Student: How does an antibody grip a site where greasy side chains and prolines lie among lysines? Burying the first sheds water favorably, but burying a charge is costly without a partner.

Tutor: That is the problem on this quercetin dioxygenase-like cupin family protein from Bacteroidota. All structures and binding effects here come from computation, not measurement.

Student: The target sequence is: MKKVTLITLLLCAVFITVHAQQISKAINVTKTQPKVIFKQLINTEDLKNQEVTVVVVTIAPGEVSSPHIHPIPTVGYVLEGEVEMNFNGKTHRFKKGEAFYEVPNETHKGTKNLSATKDAKLLVYFIGTKGKPFIAPAR

The starting antibody Fv is: VH: QVQLQQSGAELMKPGASVKISCKATGYTFTDDDMAWVKQRPGHGLEWIGEIEPGFGYTNYNEKFKGKATFTADTSSNTAYMQLSSLTSEDSAVYYCARQDILTNDLIYWGQGTTLTVSS VL: DIQMTQTTSSLSASLGDRVTISCRASQDIFRFLNWYQQKPDGTVKLLIYYTSNLFSGVPSRFSGSGSGTDYSLTISNLEQEDIATYFCQQTEQAPYTFGGGTKLEIK

A model of the two together, with the target as the first chain:
């Protein structure tokens, strides 16, 4: 049985705001900053002024993101490792080679790297109107 | 500590061009976009546009297309804005700002560069 | 383009006061609204992002609220260092436009 699950990405690790006295330094130390690897404007007869942005997200061992929303369609794919997402009170797990879809504007619990020792890596496609933000904090 | 250091004040004549620099330190330059913002006396702030330093993609506010040109040099971690065909309406303080690639928030700002265009 | 309006261009208040600065968007911006502080020396800092989230290092006397087209910044227990001009900005779509600013002075 294949699960196509709506999931909030670990990009919330970038937005975790509860840090000690050196919050910006701590964020940089964790190396959780997404890395943009591709961006393309799509302007076709049927798709006007849309943009695909592809990022690699690295999730440190044992790290758990905060809840957040994606205001635009988001597709994820596990490049390395295994992650757990708690969604509507149910546990969902994705491992290398599996994909998932996140419906816009739904709040989800964060993403956890299931390894205590290795990074997990996700390939994330953001698809939406050019210039629209990819992420916002959960309410 | 994140710092955006801008080039010094400029006094220019109408019709000339000027290039304002913004050197980034304290973060990986290609992690976020660089935005440029204009402030004239008695006017608010205007978002001029952005550049993605890693890929070189730009997005200009339509109002500034043909006026402003953005470039970035990843070897020196420096963003540039060139303003062409200067008029008195270009007299302003210009800021660079680190623009979050996910949210578009202007999370850190340069100190500003004053441009005066006079005949 | 989305127009951002701050109808109050300047405001005087006393130390210890609570002040509220309003910002209105010409269309729904889905809470993608930031507040910036510009000190008299020209220094600009992000205060609030996504309507109500305090940026790192911002004192808790600052708060933001709103939805749809109507947003506000509240400063409680006003202090001398709060002398500044405050700008709202929408980040929902490019160009990311600003309000006209509200200059805050202490009596």

Numbering is sequential along each chain. Antibody residues are marked VH or VL, and unmarked ones are the target's. Each design modifies the incumbent, the best so far. What happens with aspartate in place of VH Tyr57 and leucine in place of VL Glu92?

Tutor: The pair is predicted to destabilize the complex severely. VH Tyr57 rests against target Lys39, and VL Glu92 forms a salt bridge with Lys132. Both lysines lose these partners, and no reliable pose emerges to show which loss matters.

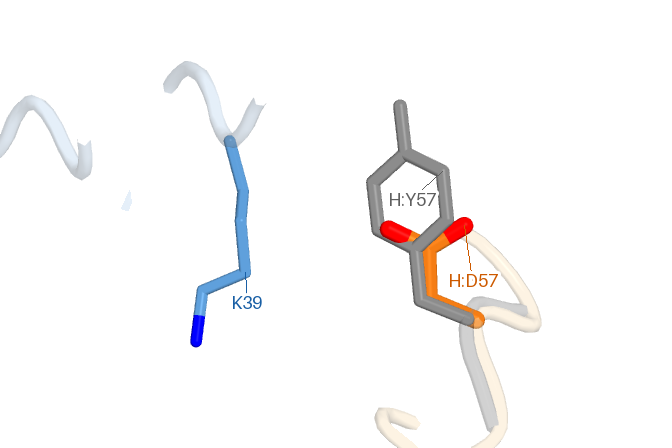
Aspartate in place of VH Tyr57, overlaid on the incumbent's pose by target Lys39, with the old side chain gray, the new orange and target residues blue. Each close-up shows one of several predicted models, with close polar atoms joined by dashes; a bond that most other predictions lack is treated as absent in the text.

Student: What about glutamine in place of VH Glu52 and alanine in place of VH Asn59?

Tutor: These CDR-H2 mutations are predicted to be very damaging. Glutamine cannot keep the salt bridge to Lys39, and alanine has less reach toward Lys130, which the asparagine touches. The binding geometry becomes uncertain, and either could be responsible.

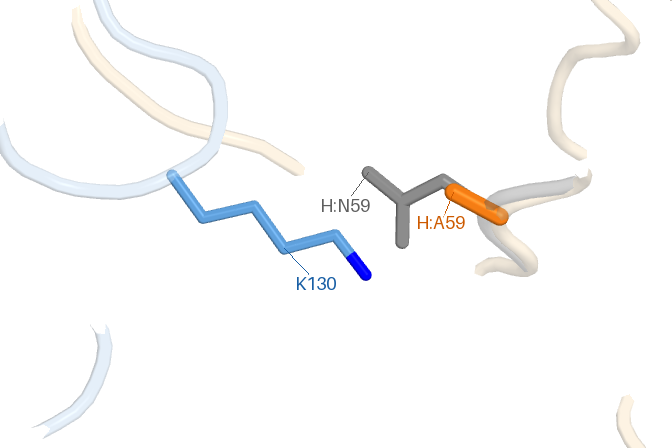
Alanine in place of VH Asn59, overlaid on the incumbent's pose by target Lys130.

Student: And aspartate in place of VH Tyr57 with serine in place of VL Ala94?

Tutor: This design is predicted to be advantageous and becomes the incumbent. The contacts don't explain why: the aspartate gives up the ring's contact with Lys39 and sits near the like-charged Glu51, while serine only grazes Gly131, as alanine does. Since this aspartate can be accommodated, VL Leu92 is the likelier culprit in the first design.

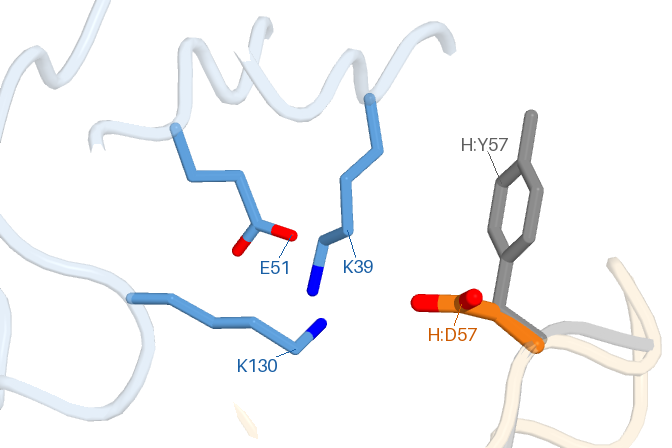
Aspartate in place of VH Tyr57, with target Lys39, Glu51 and Lys130.

Student: How about glycine in place of VH Leu102 and phenylalanine in place of VL Tyr49?

Tutor: They are predicted to be tolerated, without gain, so the incumbent stays. In CDR-H3, leucine lies against Pro34, Phe134 and Ile135. Glycine loses that packing, but in a shifted pose keeps the backbone hydrogen bond to Phe134 and adds one to Ile135, perhaps compensating. VL Phe49 still covers Pro137.

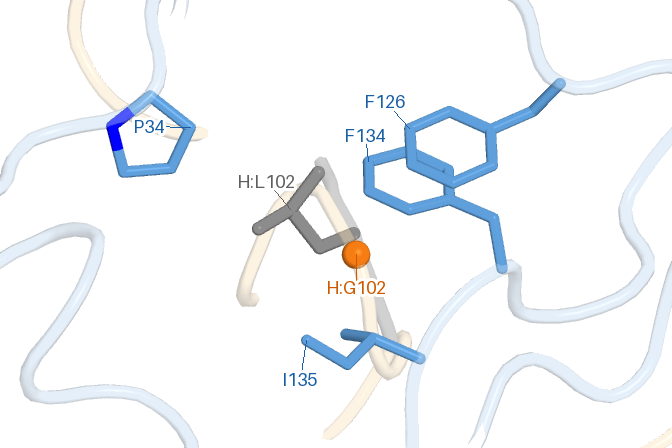
Glycine in place of VH Leu102, with target Pro34, Phe126, Phe134 and Ile135.

Student: What do glutamate in place of VH Asn104 and aspartate in place of VL Tyr50 do?

Tutor: Strong destabilization is predicted, with no dependable pose. VH Asn104 hydrogen-bonds to the backbone of Gly131, and VL Tyr50 covers Ala136 and Pro137. A carboxylate cannot donate a hydrogen bond and suits nonpolar surface poorly, so both are plausible causes.

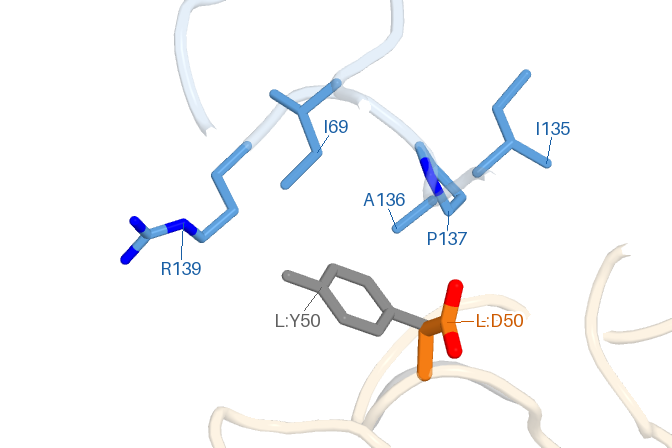
Aspartate in place of VL Tyr50, overlaid on the incumbent's pose by target Ile69, Ile135, Ala136, Pro137 and Arg139.

Student: Suppose we put alanine in place of VL Phe32 and tryptophan in place of VL Thr91?

Tutor: That is predicted to be highly damaging. The CDR-L1 phenylalanine nestles against Pro71, Pro133 and Ala136, while the threonine just brushes Gly131 and Pro133. Alanine may leave a hollow and tryptophan may crowd the loop, but the model settles on no clear arrangement.

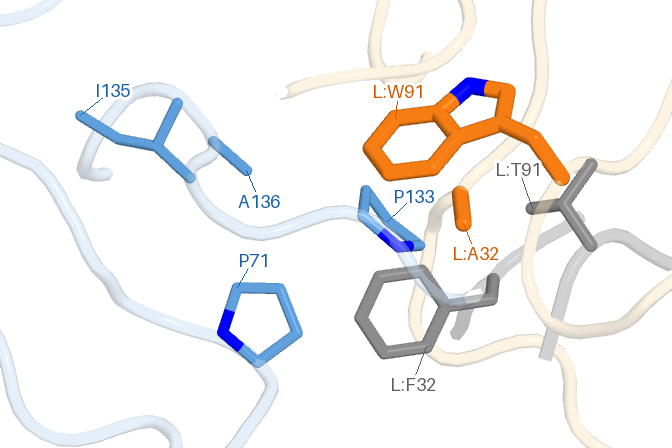
Alanine in place of VL Phe32 and tryptophan in place of VL Thr91, with target Pro71, Pro133, Ile135 and Ala136.

Student: And tyrosine in place of both VH Glu52 and VH Ile101?

Tutor: Predicted stability is about unchanged, so neither is kept. VH Tyr52 trades the Lys39 salt bridge for contact with Val36. VH Tyr101 keeps isoleucine's contact with Val36, reaches Thr53 and Phe134, and hydrogen-bonds to Lys39. As the pose moves, VH Phe55 meets Phe38 and Lys39, and VH Asp57 takes over the salt bridge. The lysine can apparently change partners.

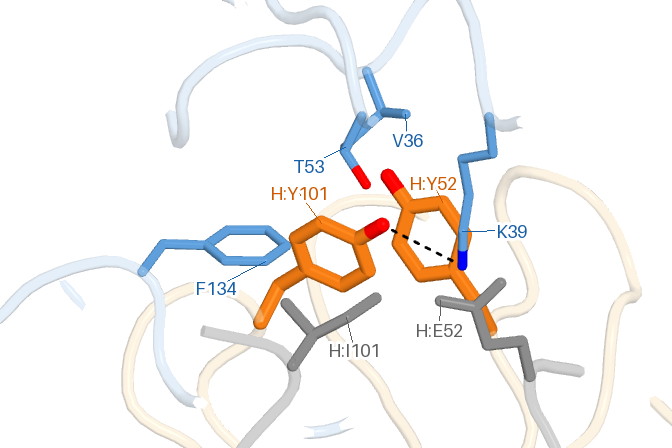
Tyrosine in place of VH Ile101 and VH Glu52, with target Val36, Lys39, Thr53 and Phe134.

Student: What of glutamate in place of VH Asp57 and leucine in place of VL Tyr50?

Tutor: Together they are predicted to destabilize the complex greatly, leaving its geometry unresolved. Glutamate lengthens an acid already near Glu51, and leucine removes the flat ring over Ala136 and Pro137. Both designs lacking VL Tyr50 fare badly, suggesting the ring matters, though each carries another mutation.

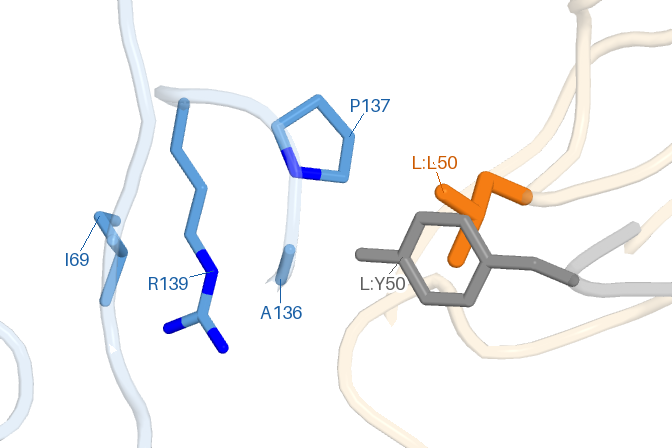
Leucine in place of VL Tyr50, with target Ile69, Ala136, Pro137 and Arg139.

Student: How do tryptophan in place of VH Phe55 and leucine in place of VL Ser94 fare?

Tutor: The pair is predicted to be tolerated, but doesn't displace the incumbent. The pose adjusts, and the aromatic contact slides along the strand from Val36 and Ile37 to Ile37 and Phe38. Leucine lies against Lys130 and Gly131, which serine scarcely reaches. Both positions seem to have spare room.

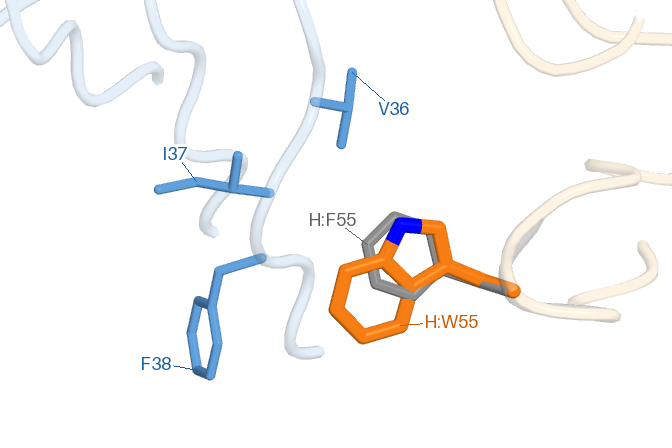
Tryptophan in place of VH Phe55, with target Val36, Ile37 and Phe38.

Student: And serine in place of VH Thr103 with valine in place of VL Thr91?

Tutor: These are predicted to be neutral and aren't carried forward. Serine, a methyl shorter, exchanges packing against Ile135 for glancing contact with it and Pro133. Valine skims Gly131 and Pro133 like the similarly shaped threonine, whose hydroxyl therefore seems dispensable.

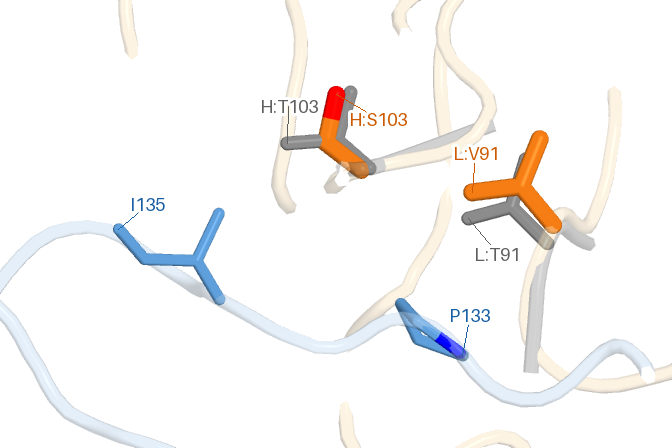
Serine in place of VH Thr103 and valine in place of VL Thr91, with target Pro133 and Ile135.

Student: What about tyrosine in place of VL Phe32 and glutamine in place of VL Asn53?

Tutor: Though conservative, they are predicted to be severely damaging. One adds a hydroxyl to the ring beside Pro71, Pro133 and Ala136; the other lengthens a side chain touching Pro137. The fit may be too snug for either, but without a trustworthy pose that is conjecture.

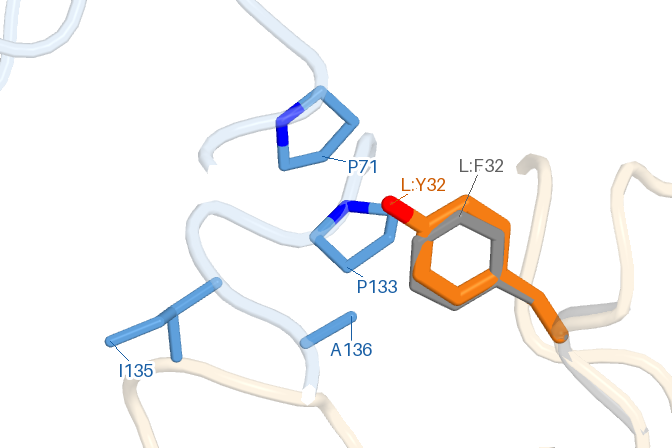
Tyrosine in place of VL Phe32, overlaid on the incumbent's pose by target Pro71, Pro133, Ile135 and Ala136.

Student: Take glutamate in place of VH Phe55 and leucine in place of VL Glu92.

Tutor: A large destabilization is predicted, and no convincing pose remains. A charge replaces the ring on nonpolar Val36 and Ile37, while Lys132 loses its salt bridge. VL Leu92 again accompanies a poor result, although the new glutamate could also be at fault.

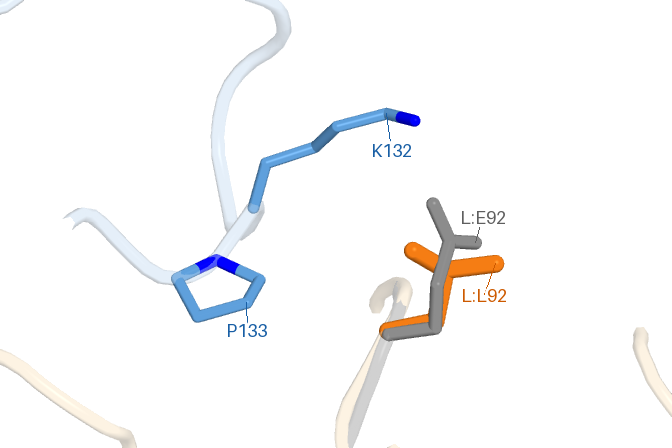
Leucine in place of VL Glu92, overlaid on the incumbent's pose by target Lys132 and Pro133.

Student: And leucine in place of VL Phe32 with tyrosine in place of VL Glu92?

Tutor: This is predicted to be damaging, though less drastically. Leucine keeps Pro133 but loses Pro71 and Ala136, and tyrosine lies along Lys132 without pairing its charge. VH Phe55 gains Phe38 and VH Leu102 gains a backbone bond to Ile135, apparently too little to compensate.

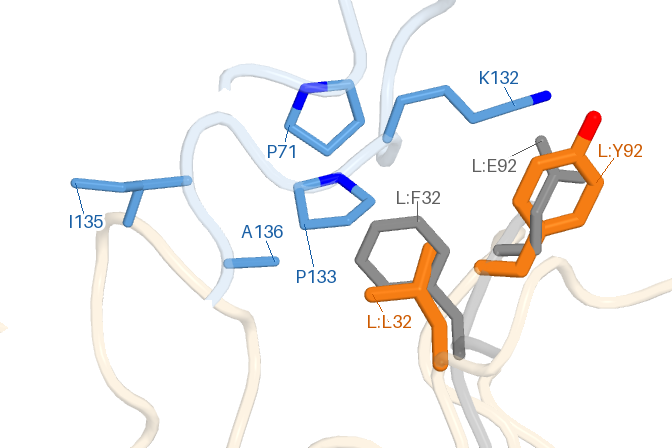
Leucine in place of VL Phe32 and tyrosine in place of VL Glu92, with target Pro71, Lys132, Pro133, Ile135 and Ala136.

Student: What happens with tyrosine in place of VH Glu52 and phenylalanine in place of VH Leu102?

Tutor: They are predicted to stabilize the complex, giving a new incumbent. Tyrosine swaps the salt bridge for packing against Val36 and Lys39. Phenylalanine keeps leucine's contacts, extends to Val55 and Phe126, and adds a backbone bond to Ile135. The pose shifts, pairing VH Asp32 with Lys25 and bringing VH Phe55 onto Phe38 and Lys39. Fuller occupation of the hydrophobic patch may explain the gain, but neither mutation appears alone.

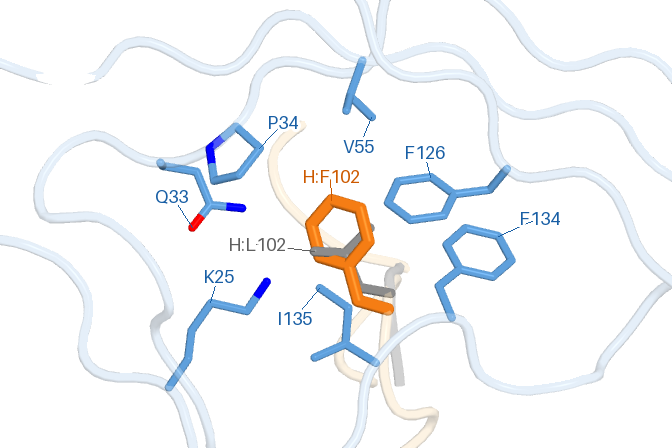
Phenylalanine in place of VH Leu102, with target Lys25, Gln33, Pro34, Val55, Phe126, Phe134 and Ile135.

Student: And tryptophan in place of VL Phe32 with leucine in place of VL Tyr49?

Tutor: That combination is predicted to be very damaging. Tryptophan gains Ile135 but loses Pro71. In this incumbent, framework residue VL Tyr49 touches Ala26 and Pro137 and hydrogen-bonds to the Ala26 backbone; leucine makes no lasting contact. VH Asp100 also loses its packing against Lys25, and VH Phe102 its backbone bond to Ile135.

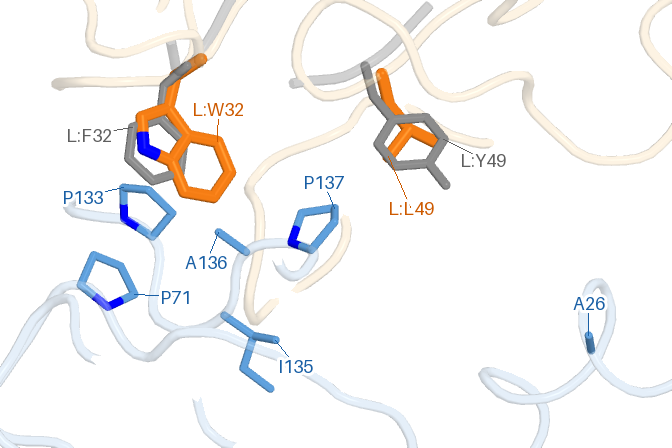
Tryptophan in place of VL Phe32 and leucine in place of VL Tyr49, with target Ala26, Pro71, Pro133, Ile135, Ala136 and Pro137.

Student: Which design is best overall?

Tutor: The one carrying VH Tyr52, VH Asp57, VH Phe102 and VL Ser94. It is predicted to be far more stable in complex than the start, with a confidently modelled interface.

Its sequence is: VH: QVQLQQSGAELMKPGASVKISCKATGYTFTDDDMAWVKQRPGHGLEWIGEIYPGFGDTNYNEKFKGKATFTADTSSNTAYMQLSSLTSEDSAVYYCARQDIFTNDLIYWGQGTTLTVSS VL: DIQMTQTTSSLSASLGDRVTISCRASQDIFRFLNWYQQKPDGTVKLLIYYTSNLFSGVPSRFSGSGSGTDYSLTISNLEQEDIATYFCQQTEQSPYTFGGGTKLEIK

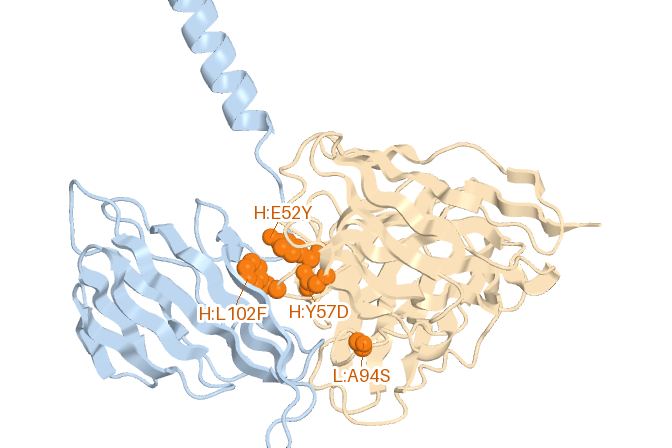
The whole final complex, target pale blue and antibody pale orange, with side chains that differ from the start as orange spheres.

Student: So what does this target want?

Tutor: The predictions favor aromatic rings on its nonpolar surfaces: VH Phe102 in the patch around Phe126 and Phe134, with backbone bonds to Phe134 and Ile135; VH Tyr52 and VH Phe55 along Val36 to Lys39; and VL Phe32, VL Tyr49 and VL Tyr50 against the prolines. They favor acids by Lys132 and Lys25, from VL Glu92, VH Asp32 and VH Asp100, and keeping VH Asn59 by Lys130 and VH Asn104 at Gly131. Lys39 accepts packing instead of a salt bridge.

They disfavor replacing VL Phe32, even with another aromatic, removing the VL Glu92 charge, or exchanging interface rings on the hydrophobic strand and prolines for acids or leucine. Because the mutations come in pairs, each single-position preference remains an inference.